Researcher: A histidine, one of a close pair in a loop, marks the site on our target, an archaeal Cupin 2 conserved barrel domain protein.

The target sequence is: MEVVRFNEMEEFNTPEGIMKPLFVSEKIAVIYLKIPAGLKVEPHSHPRDGAMIVTKGRVKLNDVELKAYDFAYISANFEVGMECEEKAEAILISVNPGYKSLDELKSILRRFEK

The starting nanobody is: QVQLQQSGGGLVQAGGSLRLSCAASGRTSDIYGMGWFRQAPGKEREFVGGISWRSGSTTYADSVRGRFTISRDDAKATVYLQMNSLKPEDTAVYYCATRILDPEYNLFVLLGIWGQGTQVTVSS

Predicted structure:
Amino acid sequence: MEVVRFNEMEEFNTPEGIMKPLFVSEKIAVIYLKIPAGLKVEPHSHPRDGAMIVTKGRVKLNDVELKAYDFAYISANFEVGMECEEKAEAILISVNPGYKSLDELKSILRRFEK
Amino acid sequence: QVQLQQSGGGLVQAGGSLRLSCAASGRTSDIYGMGWFRQAPGKEREFVGGISWRSGSTTYADSVRGRFTISRDDAKATVYLQMNSLKPEDTAVYYCATRILDPEYNLFVLLGIWGQGTQVTVSS
Repeated sequence: MEVVRFNEMEEFNTPEGIMKPLFVSEKIAVIYLKIPAGLKVEPHSHPRDGAMIVTKGRVKLNDVELKAYDFAYISANFEVGMECEEKAEAILISVNPGYKSLDELKSILRRFEK
Repeated sequence: QVQLQQSGGGLVQAGGSLRLSCAASGRTSDIYGMGWFRQAPGKEREFVGGISWRSGSTTYADSVRGRFTISRDDAKATVYLQMNSLKPEDTAVYYCATRILDPEYNLFVLLGIWGQGTQVTVSS
């Protein structure tokens, strides 16, 4: 059993909001996302499955609004965009993420952070 | 790789206007969109507005809606932020950012490249 303390985890600025990586294994990555009001992410796809659970506020994926605790599973290669009118928070789950450790994910994010 | 070079910015009085530019160079065919963010001292970086590369559609944060306009020049791979009716609360470092698909990383967010930042200061 591995426990992560949310308030101890490092935050990273990204073009899609503030990311806080929580957990990484070969099977999954779990990432907290704080989404700024007005954010719009263009439709795009990813080569692997993933999921989102909204924890606060509302997020629109394509034409579907998710409110707190709504869950979306997104199959590989499915084209999805995101819109967020008010500030929101979510947990992202990346299935078979292609990076193997929390340190590797943080290294990737740090390369792109300003 | 993609690189972003920002220009514009500076000091302006309240009610004035500025235009920021963000020019992309390098491997620009991977860009899915571009956005503008700002960060005041001691504050979180906040979204200002963005433009879809595919459709050209724009979105704006409520605090700037009606005052700021985003446009693009596809031939120059450049995005502009026209800021009108500036207020002291618009004072911040402004960053442009692009979104790049990286098929080896499954983050559910596009990885992004940030511009270097440009200071906008609005005096009362």

Modeller: All structures and outcomes here are model predictions, untested by experiment. Numbering runs sequentially along each chain, without an antibody scheme, and substitutions are always in the binder.

Researcher: Is the E104K+L110M mutant predicted to bind more strongly than the start?

Modeller: Yes, and it becomes the running best. In CDR3, E104 grazes target R48 and G98, whereas K104 has no steady partner. M110 still rests against target H44 but loses a backbone hydrogen bond to E16. These contacts don't explain the gain.

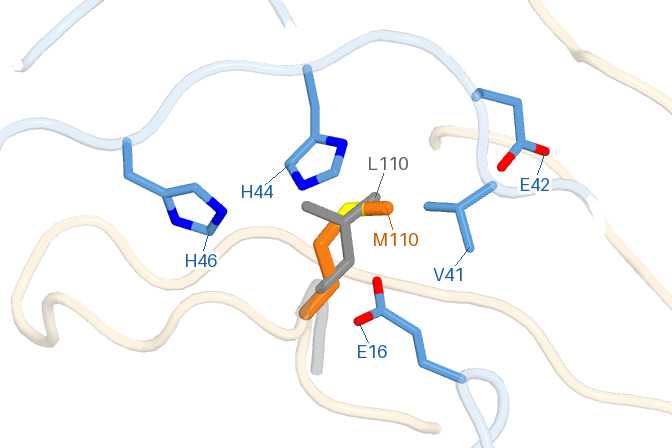
L110M near target E16, H44 and H46, with the old side chain gray, the new orange and target residues blue. Throughout, dashed lines are the polar contacts of just the one model drawn; the discussion ignores those that don't recur across predictions.

Researcher: Would predicted binding be better or worse after V109I+G112T?

Modeller: Far worse, with no reliable pose. In CDR3, V109 meets target M19, and G112 skims target P15 and F112. Both substitutions add bulk, perhaps more than fits.

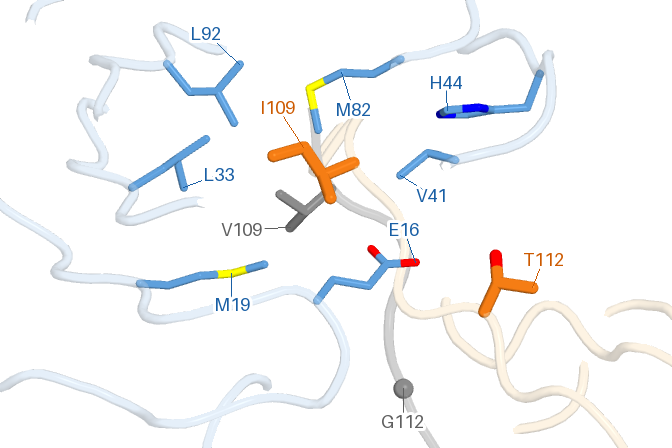
V109I+G112T, with target E16, M19 and L33.

Researcher: True or false: L107I+L111E strengthens predicted binding.

Modeller: False; it gets much weaker, and the placement is uncertain. CDR3's L107 contacts target I31, Y99 and L105, while L111 covers target I108 and F112. Glutamate probably suits that greasy patch poorly.

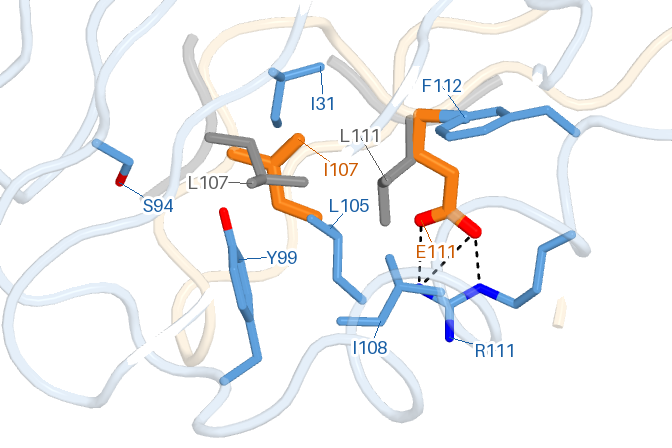
L107I+L111E, with target I31, Y99, I108 and F112.

Researcher: Is modelled binding worse or better with D102P+K104D+L107F+L111P?

Modeller: Much worse, without a trustworthy pose. D102 and K104 have no steady contacts to lose, but both interface leucines are replaced, and two prolines may distort CDR3.

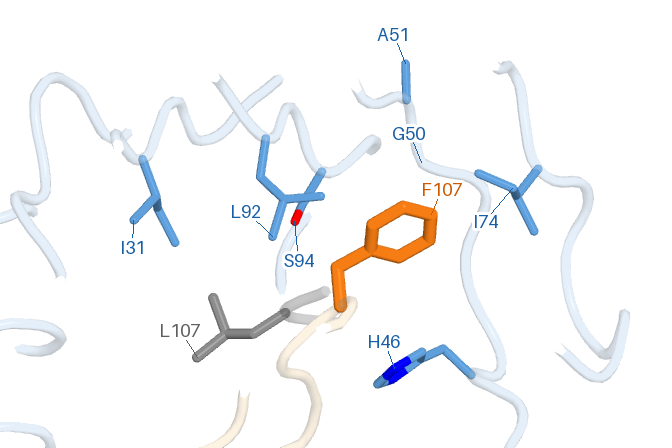
L107F, with target I31, H46 and L92.

Researcher: Assess whether Y105F+M110R damages predicted binding.

Modeller: It does, severely, leaving the pose unresolved. Y105, which leans on target Y99, loses its hydroxyl, while M110, against target H44, becomes charged. Burying arginine there could be costly.

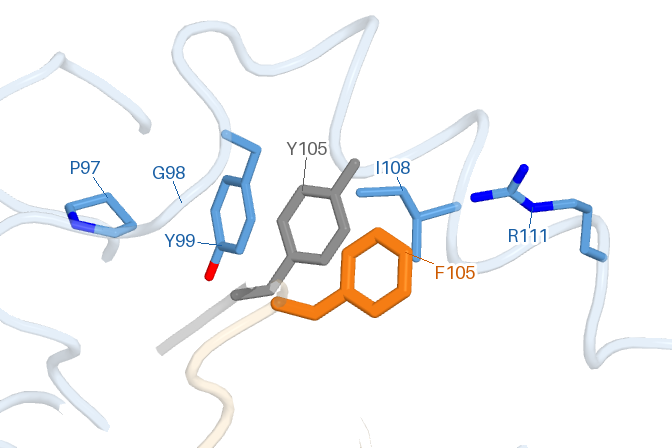
Y105F, with target P97, G98 and Y99.

Researcher: Would swapping the running best for F108E+G112A improve our hit?

Modeller: No, a large predicted setback, with no dependable pose. CDR3's F108 sits among target H46, G50, I74 and L92, a largely nonpolar pocket that probably disfavors a carboxylate.

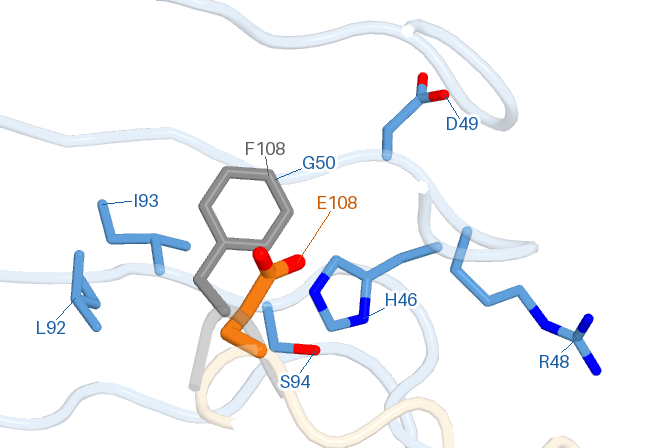
F108E, with target H46, G50 and L92.

Researcher: Is the P103Q+L111R mutant expected to bind more strongly than the running best?

Modeller: No, about equally, so it isn't kept. In CDR3, Q103 brushes target P47, where proline has no steady partner. R111 loses target I108 but retains F112, perhaps through its long hydrocarbon stem.

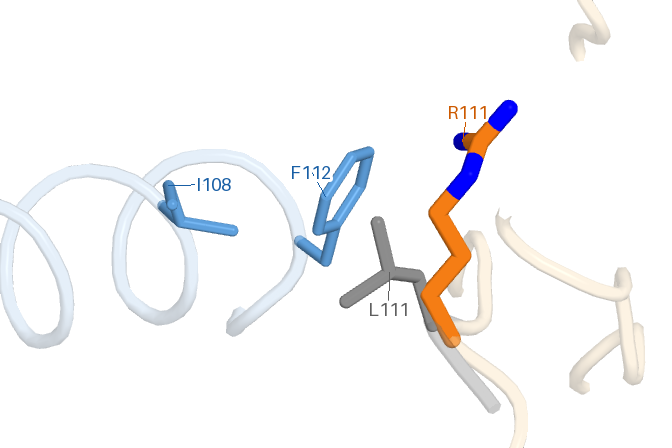
L111R, with target I108 and F112.

Researcher: Would the nanobody bind better or worse after Y32L+N106S?

Modeller: Neither; the prediction is similar, and the running best stays. In CDR1, L32 loosens tyrosine's contact with target H44. In CDR3, S106 keeps target R48 and trades a backbone hydrogen bond with P97 for one with S94, possibly an even exchange.

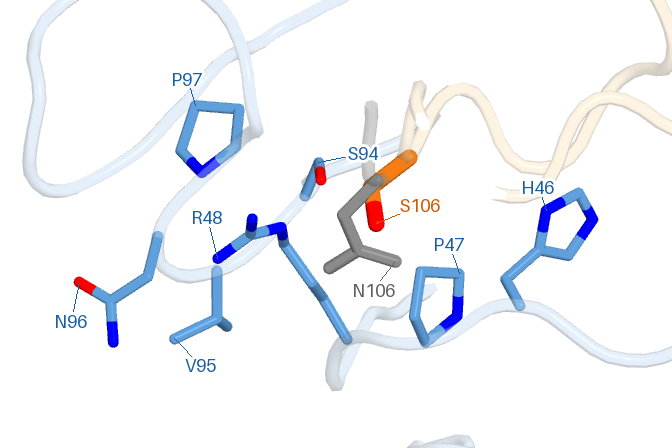
N106S, with target R48, S94 and P97.

Researcher: True or false: T59G+N106S strengthens modelled binding.

Modeller: False; it gets weaker. S106 behaves as before, while glycine removes the CDR2 threonine's packing against target K40. Since the previous mutant tolerates N106S, T59G is the likelier cause.

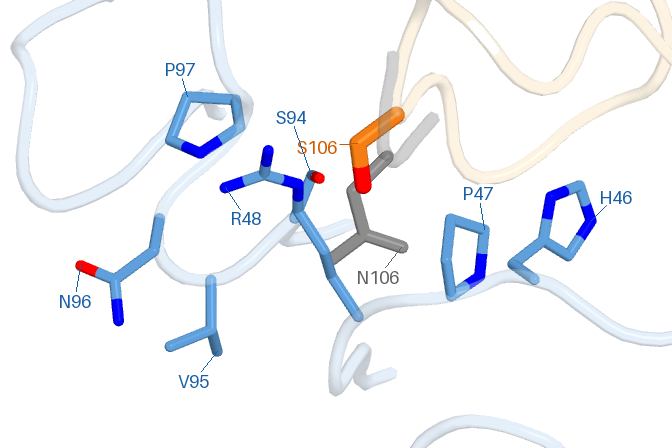
N106S, with target H46, R48 and S94.

Researcher: Is predicted binding worse or better with Y32S+T98N?

Modeller: Far worse, and no clear pose emerges. Serine probably cannot replace the ring against target H44. T98, at CDR3's base, only grazes target P15, though it might support the loop.

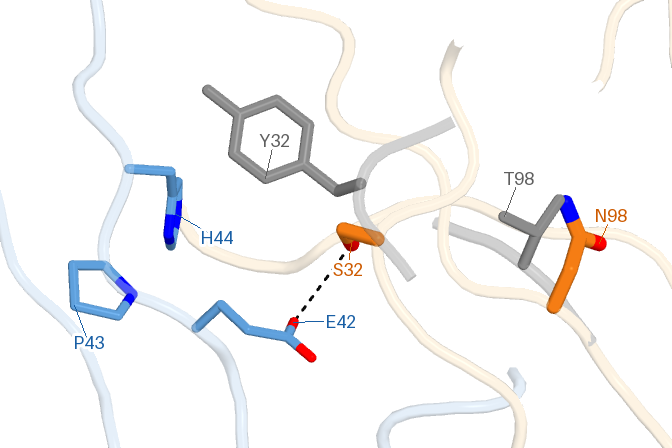
Y32S+T98N, with target E42, P43 and H44.

Researcher: Assess whether Y105G+F108L damages binding.

Modeller: It doesn't; predicted binding improves, making this the running best. L108 keeps the pocket contacts and adds target A51, plus backbone hydrogen bonds to H46 and S94. G105 largely releases target Y99, which binder D102 and K104 now cover. Glycine's flexibility and leucine's smaller size may together let the loop settle.

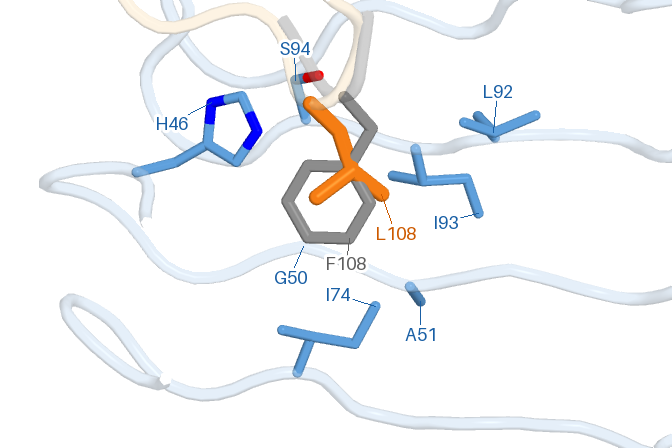
F108L, with target H46, A51, I74 and S94.

Researcher: Would swapping the running best for R54S+L107S improve our hit?

Modeller: No, a major predicted setback. CDR2's R54 loses its salt bridge to target E79. S107 keeps the backbone hydrogen bond to target H46 but gives up packing against I31 and Y99. Either loss could matter.

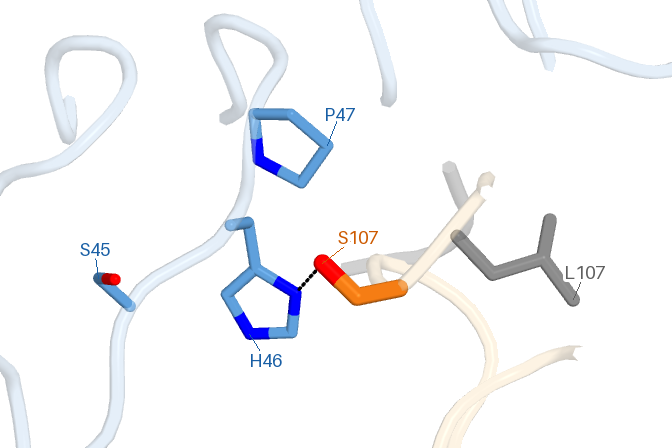
L107S near target S45, H46 and P47, with the old binder laid onto the new pose.

Researcher: Is the R54P+G105D mutant a stronger predicted binder than the running best?

Modeller: No, much weaker. D105 gains a hydrogen bond to target Y99, but the bridge to E79 disappears, as do hydrogen bonds to target E42 and G38. Proline may be distorting CDR2.

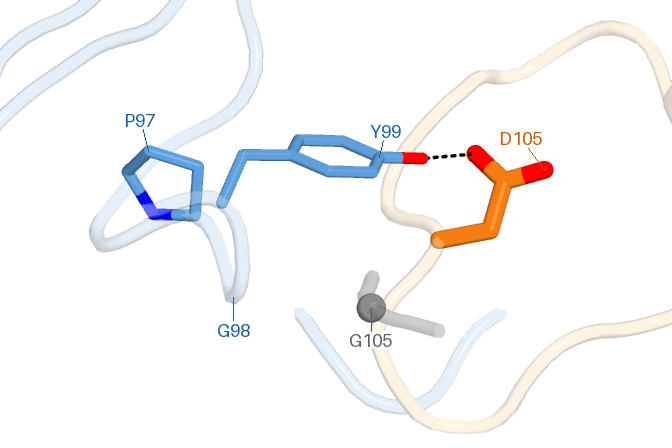
G105D, with target P97, G98 and Y99.

Researcher: Would modelled binding be better or worse after R99T+P103F+K104H+G105M?

Modeller: Far worse, with no convincing placement. In the running best, CDR3's R99 and K104 form salt bridges with target E42 and E104 respectively, and P103 meets target F112. Losing both charges plausibly hurts, though four substitutions obscure the cause.

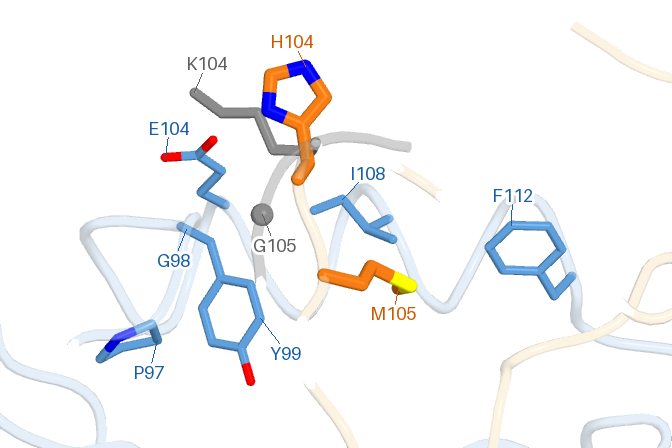
K104H+G105M, with target Y99, E104 and I108.

Researcher: True or false: V109F+L111P strengthens predicted binding.

Modeller: False; it falls sharply, and the pose is uncertain. Phenylalanine may crowd valine's place at target M19, while proline may bend the segment that holds leucine against target F112.

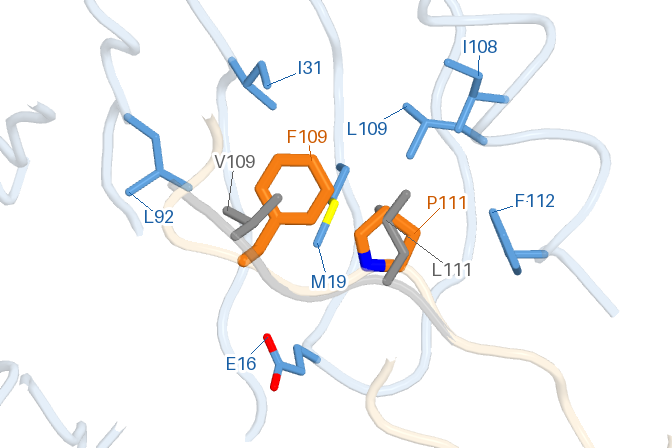
V109F+L111P, with target M19, I108 and F112.

Researcher: Is computed binding worse or better with R99M+L107F?

Modeller: Much worse. M99 touches target V41, giving up P15 and the bridge to E42. F107 leaves target I31, Y99 and H46 for G50. The new packing apparently cannot repay those losses.

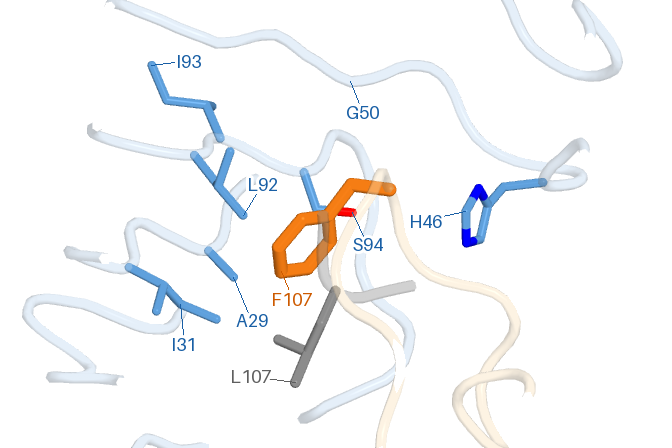
L107F near target I31, H46 and G50, with the old binder laid onto the new pose.

Researcher: Assess whether Y32G+A97Q damages predicted binding.

Modeller: It does, badly, and the binder shifts. G32 loses the ring's packing against target E42 and H44. At CDR3's base, A97 fits against target P15, whereas Q97, perhaps too large, merely brushes target E42. Framework F37 also loses that proline.

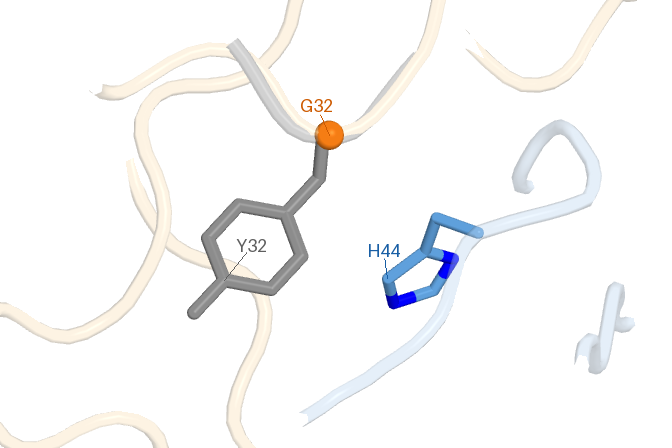
Y32G near target H44, with the old binder laid onto the new pose.

Researcher: Would swapping the running best for G33Y+S52T+L107P+L108W improve our hit?

Modeller: Yes, a predicted improvement, and it is kept. The pose shifts. W108 loses target H46 but extends the pocket contacts to M52 and I93, hydrogen bonding to the backbones of A51 and I93. P107 leaves target I31 and Y99 to lie against H46 and R48.

In CDR1, Y33 trades glycine's backbone bond to target E42 for packing along L39, K40 and V41. In CDR2, T52 presses on target K40 and E42, where serine only grazes E42. Fuller packing probably helps, but no single substitution can be credited.

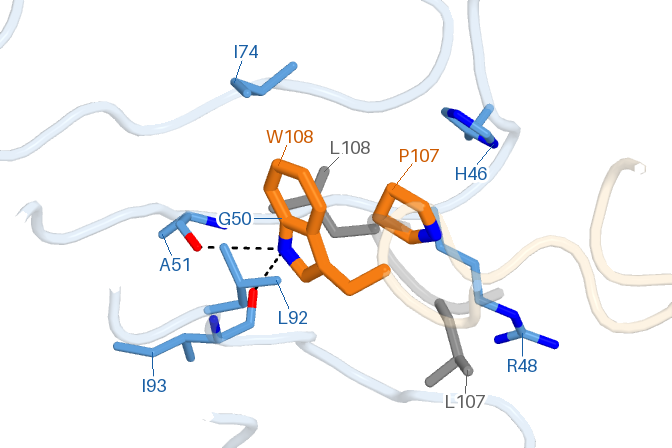
L107P+L108W, with target H46, R48, A51 and I93.

Researcher: Which design is best overall?

Modeller: That mutant, predicted to bind far better than the start. It carries G33Y+S52T+E104K+Y105G+L107P+F108W+L110M.

Its sequence is: QVQLQQSGGGLVQAGGSLRLSCAASGRTSDIYYMGWFRQAPGKEREFVGGITWRSGSTTYADSVRGRFTISRDDAKATVYLQMNSLKPEDTAVYYCATRILDPKGNPWVMLGIWGQGTQVTVSS

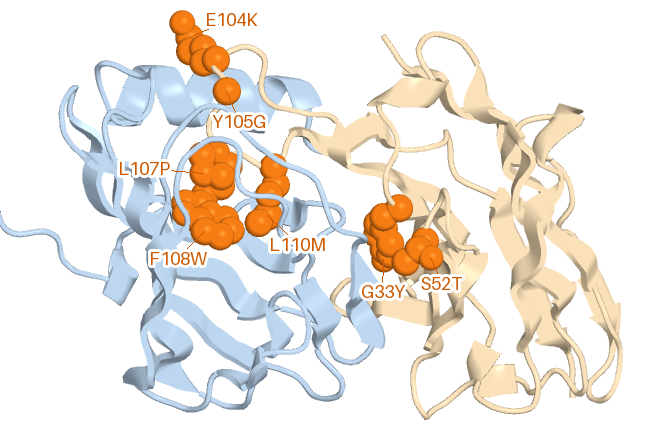
The final complex, target pale blue and binder pale orange, with side chains that differ from the start as orange spheres.

Researcher: What does this target want from a binder?

Modeller: The predictions favor a hydrophobic CDR3 anchor at 108, with tryptophan in the best design, filling the pocket around target I74 and L92. Nonpolar P107, V109, M110 and L111 flank it. Positive side chains at 99 and 104 suit the target's glutamates, finally E16 and E104.

Elsewhere, they favor aromatics at 32 and 33 and threonines at 52 and 59 along target G38 to H44, with R54 retained. Small A97 and framework F37 and W114 surround target P15.

They disfavor glutamate at 108 or 111, proline at 111, arginine at 110, extra bulk at 97, 109 or 112, and tiny residues at 32 or 59. Every mutant combines substitutions, so each of these preferences remains an inference.